The target was a response regulatory domain-containing protein from Phyllobacterium.

Target sequence: MIVDGSPVVRKVARRIIASDTTFVTTADTGFQTIAACSVEMPDVIILDSALSDMPAPDIITQVRALPGGENSKIYLCLPEIDVTKIMRAKRAGAAGYLLKPFNRASIAEILPQVPMAG

Starting nanobody, numbered sequentially along the chain: QVQLQESGGGLVQAGGSLRLSCAASERLSNFYLLGWYRQAPGKEREFVATISRGGITLYADSVKGRFTISRDNAKNTVYLQMNSLKPEDTAVYYCAAAKKIGGDFETYWGQGTQVTVSS

Predicted complex (target, then binder):
Amino acid sequence: MIVDGSPVVRKVARRIIASDTTFVTTADTGFQTIAACSVEMPDVIILDSALSDMPAPDIITQVRALPGGENSKIYLCLPEIDVTKIMRAKRAGAAGYLLKPFNRASIAEILPQVPMAG
Amino acid sequence: QVQLQESGGGLVQAGGSLRLSCAASERLSNFYLLGWYRQAPGKEREFVATISRGGITLYADSVKGRFTISRDNAKNTVYLQMNSLKPEDTAVYYCAAAKKIGGDFETYWGQGTQVTVSS
């Protein structure tokens, strides 16, 4: 699942990640993320650090409280290293982080099944 | 257009109780998630409570054990029972609902109701 308020970021991420073996869903807010996760828990969540409706640590905490929520790998997505934000996200249950702008190479580090040929 | 209207806010002393109501313009079963958020002056909007269509409830740690989210599907209304209120609970409370539109979720917000807790 790709969670970002930017339609362009969501479109680019879907183009990089989607394949015959990888289904991509998107959300543009934290509330929508929780709604989607309450229906079907994604294997991986790429979560923007600057959503308009709630802080990323709160989203991570809520996802972890849902049925199957411990099984998702959640990565915080941010434009530059911010140790405070990364540590708060990891404390809430994030597996790591991803820098923006991301590309096939950076996505492949967290999703090895993503094709490198683009 | 989905419309959400909150009511039941007001001024209450610390230790008191309030019940907020949120009337929806369509059936609650059309929404996959219903919830309450709050925003205090100068702070970010924060999660308070959610209830899924399947009845799974989630609460922020700051309100757990004091607040209860519920719904009445026949009245198309979501409730937030707030007990043991603290001055820190002072905020504008917003009702939220998520509806699935073409594979994505769209969120609808109410206009908010003010809750003020005095010491």

All structures and binding effects here were computed rather than measured, so read them as predictions.

## Round 1: position 35

With binder glycine 35 changed to leucine, the predicted binding call was much weaker than for the starting design. Gly35, in CDR1, had only grazed target Phe31, and the mutant had no reliable pose. Leucine probably crowded the aromatic ring.

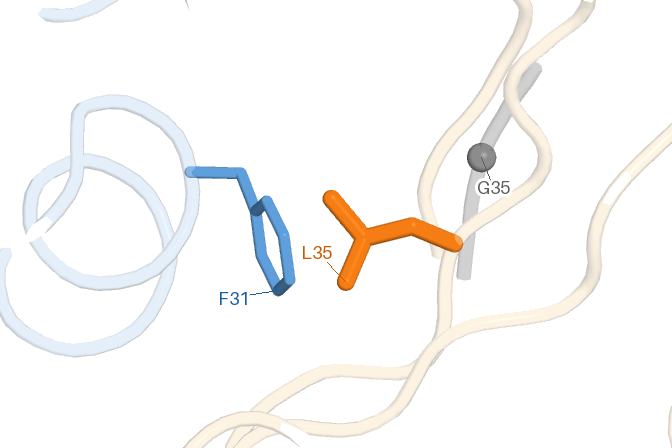
Glycine 35 to leucine beside target Phe31, with the old residue gray, the new one orange and target residues blue. In every panel, a dashed line is a polar contact in that particular model; the text follows the consensus of the predictions, so the two can differ.

## Round 2: position 33

Per the model, leucine 33 to tryptophan probably impaired recognition severely. This CDR1 leucine had rested against target Phe31, Ile34 and Ala35. No convincing complex emerged with tryptophan, suggesting that the indole was too large for that hydrophobic patch.

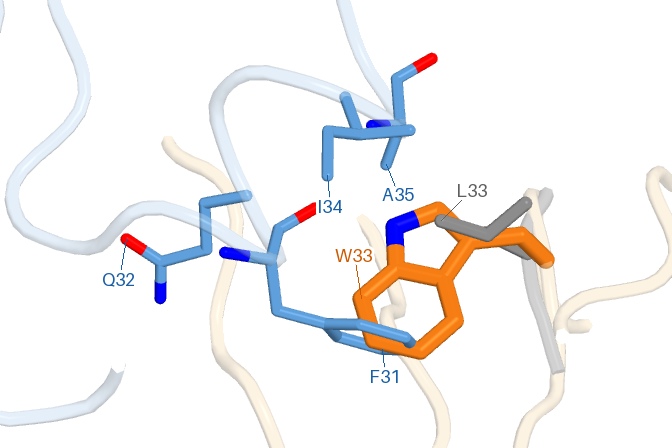
Leucine 33 to tryptophan, laid onto the earlier pose, with target Phe31, Gln32, Ile34 and Ala35.

## Round 3: positions 33, 97 and 106

Carrying leucine 33 to phenylalanine, alanine 97 to tryptophan and glutamate 106 to asparagine, the binder was expected to attach far less firmly. In CDR3, Ala97 had brushed target Phe31 and Glu106 had brushed target Gln32. The mutant could not be placed confidently. Two extra rings near target Phe31 may have caused crowding, but no mutation was tested alone.

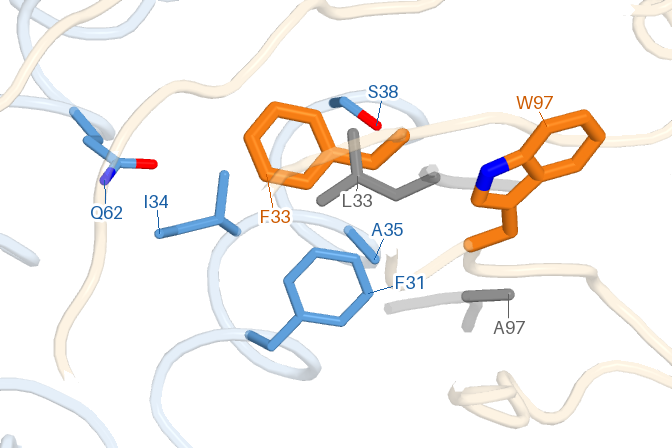
Leucine 33 to phenylalanine and alanine 97 to tryptophan, near target Phe31, Ile34 and Ala35.

## Round 4: positions 32 and 33

Modelling tyrosine 32 to arginine with leucine 33 to isoleucine suggested essentially unchanged binding. Isoleucine, similar in size, kept leucine's hydrophobic partners, while Arg32 retained target Val39 and added Ala35. Framework Tyr37 and Phe47 gained hydrogen bonds to target Asp53, but packing against target Met54, Ala65 and Leu66 was lost. The starting design remained the current lead.

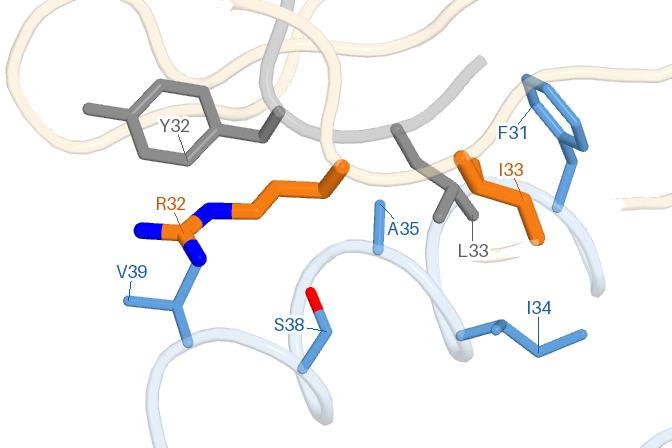
Tyrosine 32 to arginine and leucine 33 to isoleucine, with target Phe31, Ile34, Ala35 and Val39.

## Round 5: position 35

When glycine 35 to methionine was introduced, the computed verdict was severe impairment. Methionine is more flexible than leucine, yet it too gave no dependable pose, pointing to a shortage of space beside target Phe31.

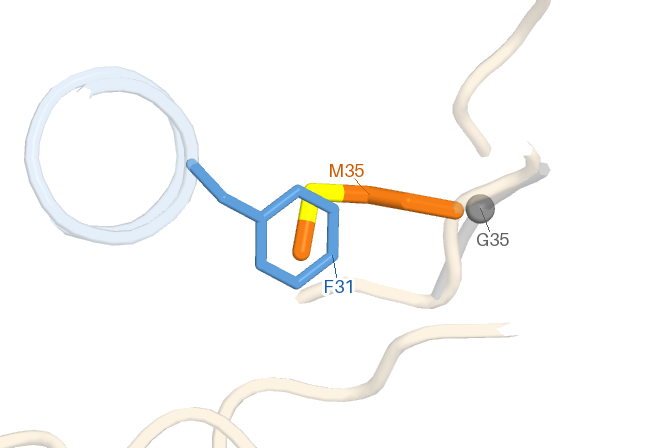
Glycine 35 to methionine, laid onto the earlier pose beside target Phe31.

## Round 6: positions 35 and 104

For glycine 35 to tyrosine plus aspartate 104 to leucine, the predicted call was greatly weakened binding. No pose was trustworthy. Leucine's side chain could not replace the hydrogen bond from CDR3 Asp104 to target Thr26, although the earlier rounds suggested that bulk at binder position 35 was explanation enough.

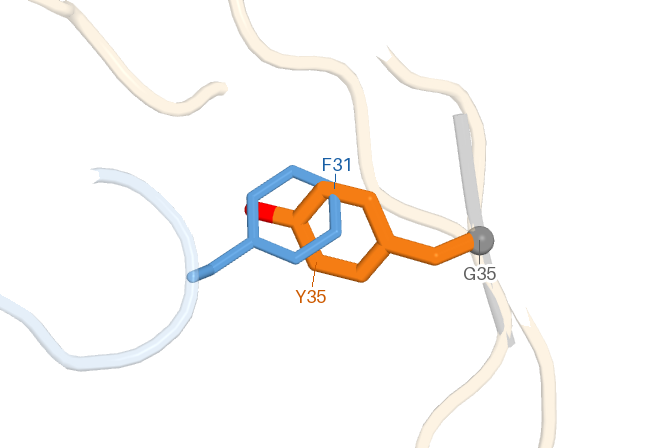
Glycine 35 to tyrosine, laid onto the earlier pose beside target Phe31.

## Round 7: positions 52 and 58

Per the model, serine 52 to threonine with leucine 58 to glutamate probably enhanced recognition. In CDR2, Thr52 kept a glancing contact with target Ser38 and added one with Leu66. Glu58 held on to target Ala65 but lost Leu66, and binder Phe105 now reached target Val39. These small shifts did not reveal which mutation mattered. Both went forward in the current lead.

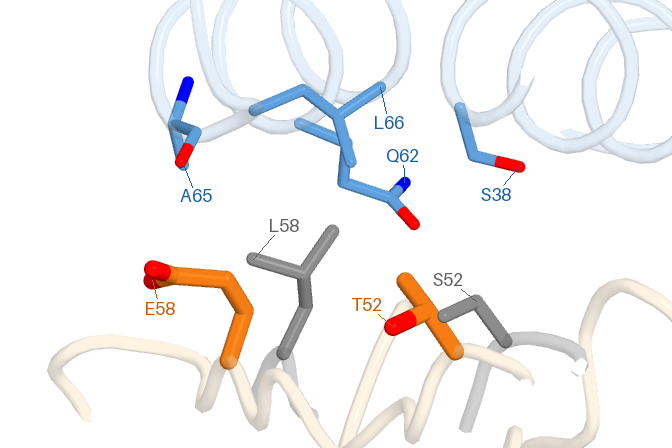
Serine 52 to threonine and leucine 58 to glutamate, with target Ser38, Gln62, Ala65 and Leu66.

## Round 8: position 105

Carrying phenylalanine 105 to leucine, the binder was predicted to attach about as firmly as the current lead. The smaller CDR3 residue kept its backbone hydrogen bond to target Gln32 and still covered Ala35 and Ala36, but stopped packing against Gln32 and Val39. A new hydrogen bond from binder Tyr37 to target Asp53 may have compensated. The mutation was not kept.

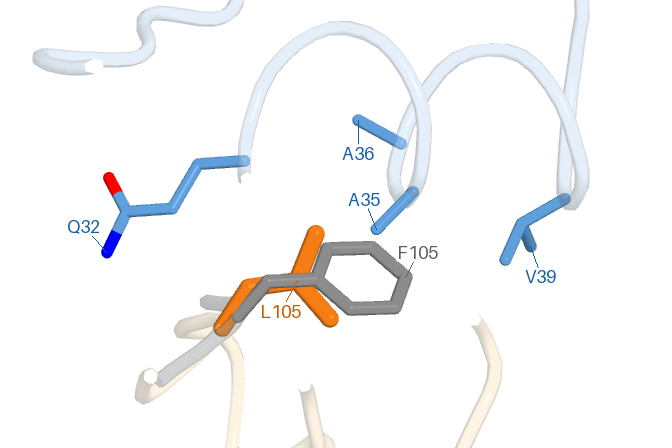
Phenylalanine 105 to leucine, with target Gln32, Ala35, Ala36 and Val39.

## Round 9: positions 31 and 105

Modelling binder phenylalanine 31 to leucine with phenylalanine 105 to tyrosine suggested similar binding, so the current lead stood. Binder position 31 made no lasting contact in either form. Tyr105 behaved as leucine had, keeping target Ala35, Ala36 and the backbone bond to Gln32, which needs no particular side chain.

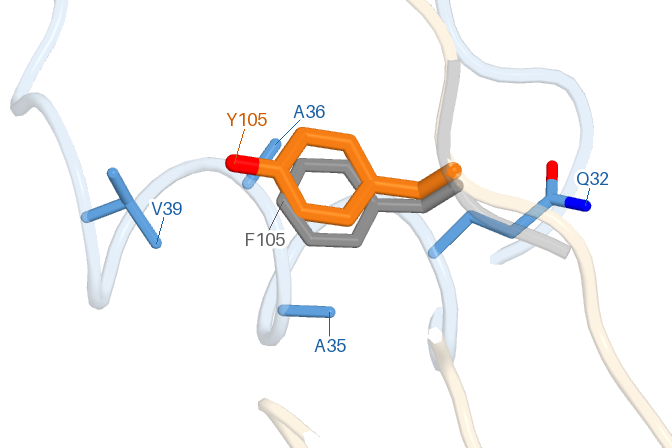
Phenylalanine 105 to tyrosine, with target Gln32, Ala35, Ala36 and Val39.

## Round 10: position 107

When threonine 107 to valine was introduced, the computed verdict was no real change. These similarly shaped residues both lay against target Phe31 and Gln32, so the hydroxyl at this CDR3 position appeared dispensable. Threonine stayed.

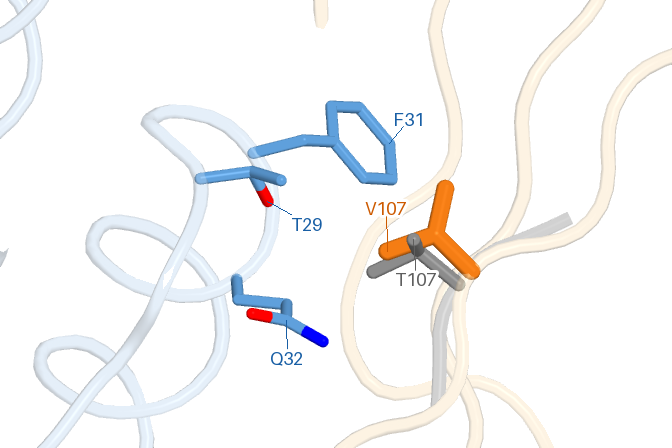
Threonine 107 to valine, with target Thr29, Phe31 and Gln32.

## Round 11: positions 56 and 96

For isoleucine 56 to tryptophan plus alanine 96 to phenylalanine, the predicted call was far weaker binding than the current lead's. Ile56 in CDR2 had leaned on target Pro67, and Ala96 in CDR3 on target Phe31. Enlarging both left no credible pose, and either ring could have been responsible.

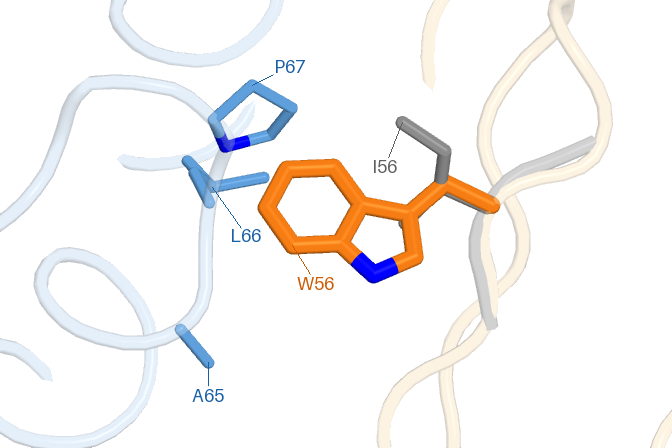
Isoleucine 56 to tryptophan, laid onto the earlier pose, with target Ala65, Leu66 and Pro67.

## Round 12: positions 32, 35 and 105

Per the model, combining tyrosine 32 to phenylalanine, glycine 35 to glutamate and phenylalanine 105 to tyrosine probably impaired recognition. The nanobody docked differently. Glu35 formed a salt bridge with target Lys90, which Phe32 also touched, while Tyr105 moved to target Lys90 and the stretch from Ala94 to Tyr97. A charged side chain beside target Phe31 plausibly disfavored the original pose, and the new contacts apparently did not make up for it.

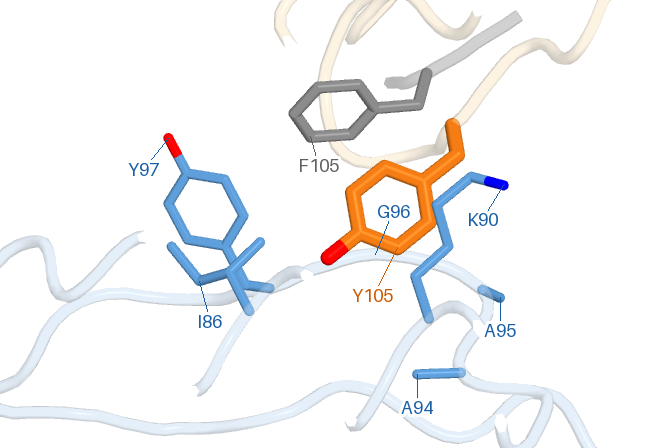
Phenylalanine 105 to tyrosine, with the old binder laid onto the new pose, near target Lys90, Ala95 and Tyr97.

## Round 13: position 96

Carrying alanine 96 to phenylalanine alone, the binder was expected to attach far less firmly. Replacing the methyl group against target Phe31 with a ring was enough to leave the pose uncertain, probably through a clash. This could account for round 11, leaving tryptophan's effect at position 56 unknown.

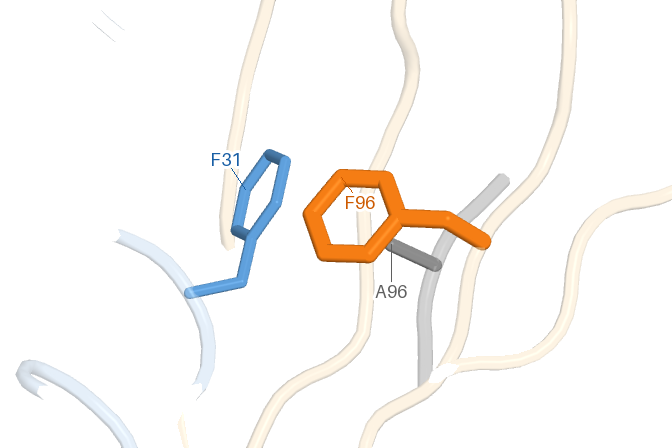
Alanine 96 to phenylalanine beside target Phe31.

## Round 14: position 34

Modelling leucine 34 to valine suggested unchanged binding, and leucine was retained. Both versions of this CDR1 residue merely skimmed target Phe31. Elsewhere, binder Phe47 gained packing against target Met54, while binder Thr107 lost its packing against target Gln32.

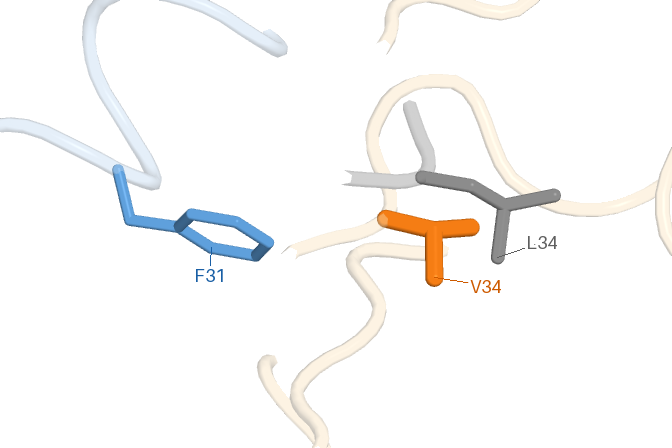
Leucine 34 to valine beside target Phe31.

## Round 15: position 32

When tyrosine 32 to valine was introduced, the predicted verdict was improvement, and it joined the current lead. Tyrosine had engaged target Val39, whereas valine nestled against both Ala35 and Val39, one helical turn apart. Arginine had reached the same pair in round 4 without a net gain, so valine's compact, nonpolar shape may have been what counted.

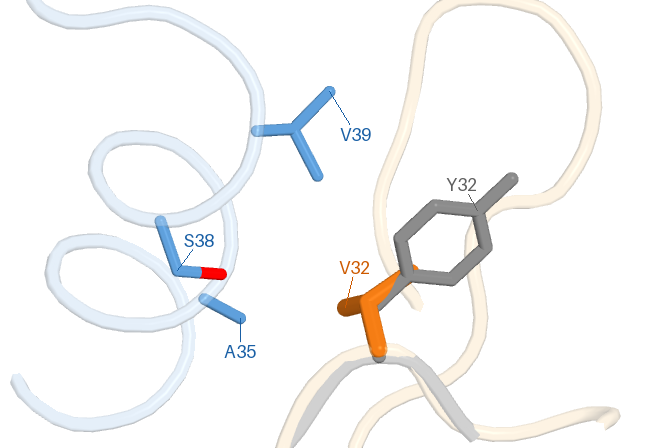
Tyrosine 32 to valine, with target Ala35, Ser38 and Val39.

## Round 16: positions 100 and 104

For lysine 100 to tyrosine plus aspartate 104 to histidine, the computed binding call was unchanged. In CDR3, Tyr100 lost lysine's faint contact with target Val39. Asp104 by now had no stable partner, whereas His104 hydrogen-bonded to target Gln32, and binder Phe47 gained a backbone bond to target Asp58. Such bonds may only repay the cost of displacing water. Neither mutation was kept.

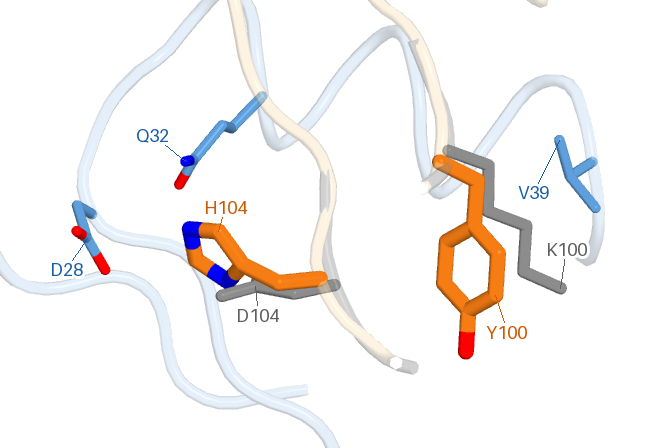
Lysine 100 to tyrosine and aspartate 104 to histidine, with target Asp28, Gln32 and Val39.

## Round 17: positions 58, 104 and 105

Per the model, glutamate 58 to glycine, aspartate 104 to glutamate and phenylalanine 105 to tyrosine together probably enhanced recognition. All three entered the current lead. Gly58 gave up target Ala65 and only grazed Gln62, and Glu104 had no steady partner. Tyr105 kept target Ala35, Ala36, Val39 and the backbone bond to Gln32, though it no longer packed against that glutamine.

The pose also shifted. Binder Tyr37 left target Met54 and Gln62 to pack against and hydrogen-bond with Asp53, binder Phe47 made a backbone-to-backbone bond with the same aspartate, and binder Glu44 lost target Pro55. Removing the side chain at 58 may have let the framework settle, but no mutation was isolated, and similar Asp53 contacts had appeared in neutral rounds.

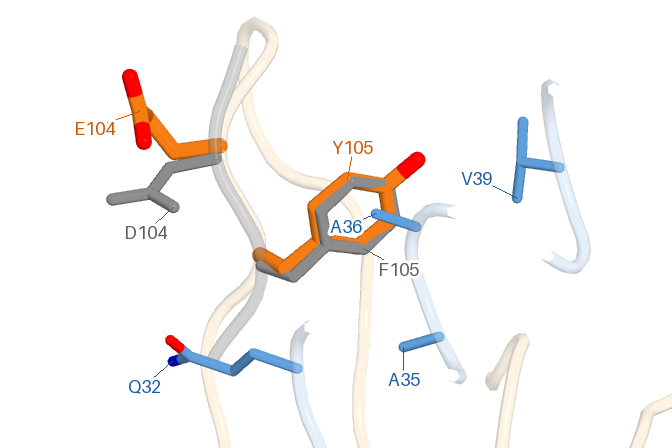
Phenylalanine 105 to tyrosine and aspartate 104 to glutamate, with target Gln32, Ala35, Ala36 and Val39.

## Round 18: positions 34, 56 and 97

Carrying leucine 34 to phenylalanine, isoleucine 56 to leucine and alanine 97 to arginine, the binder was predicted to attach less firmly. Positions 34 and 97 still only brushed target Phe31. Ile56 had come to span target Ala65, Leu66 and Pro67, but leucine reached just Leu66. Binder Phe47 also lost target Gln62, and Tyr105 traded packing against target Val39 for Gln32. The thinner CDR2 contact was a plausible cause, though the two larger residues may have contributed.

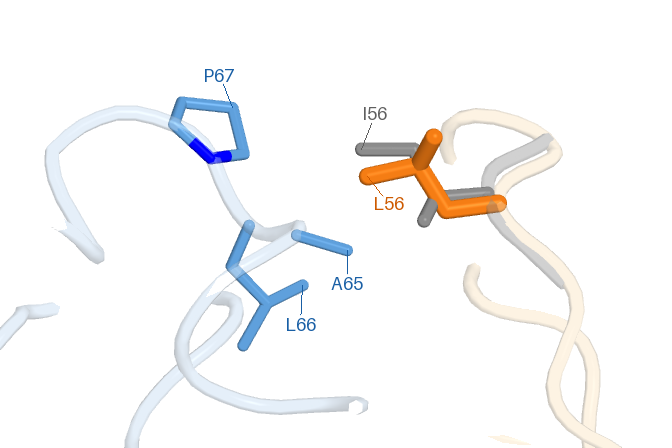
Isoleucine 56 to leucine, with target Ala65, Leu66 and Pro67.

## What the predictions favored

The best design came from round 17 and was predicted to bind far better than the start. Its mutations gave it Val32, Thr52, Gly58, Glu104 and Tyr105.

Final sequence: QVQLQESGGGLVQAGGSLRLSCAASERLSNFVLLGWYRQAPGKEREFVATITRGGITGYADSVKGRFTISRDNAKNTVYLQMNSLKPEDTAVYYCAAAKKIGGEYETYWGQGTQVTVSS

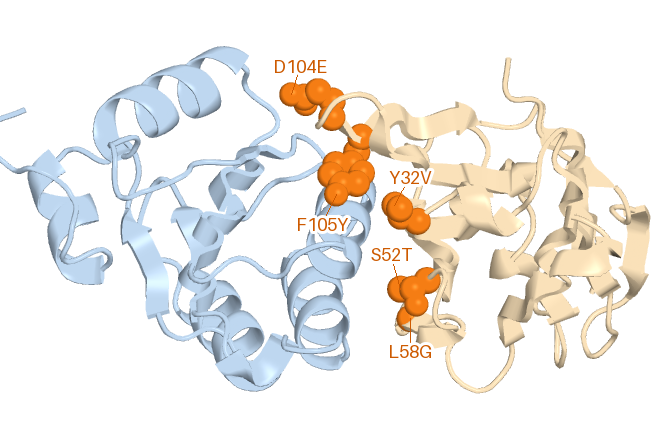
The final complex, with the target pale blue, the binder pale orange and side chains that differ from the start as orange spheres.

The predictions favored a binder that surrounded target Phe31 while leaving it room: glycine at 35, alanine at 96 and a medium aliphatic residue at 33, supported by Tyr37, Thr50, Ala98 and threonine or valine at 107. Further along that target helix, Ala35, Ala36 and Val39 suited valine at binder position 32 and tyrosine, phenylalanine or leucine at 105.

Binder Ile56 covered target Ala65 to Pro67 and looked worth keeping, while framework Tyr37 and Phe47, never mutated, supplied hydrogen bonds to target Asp53. Binder Thr52, Gly58, Glu104 and Tyr105 were favored only within combinations. The changes to avoid were bulk or charge at binder position 35 and aromatic rings at 33 or 96.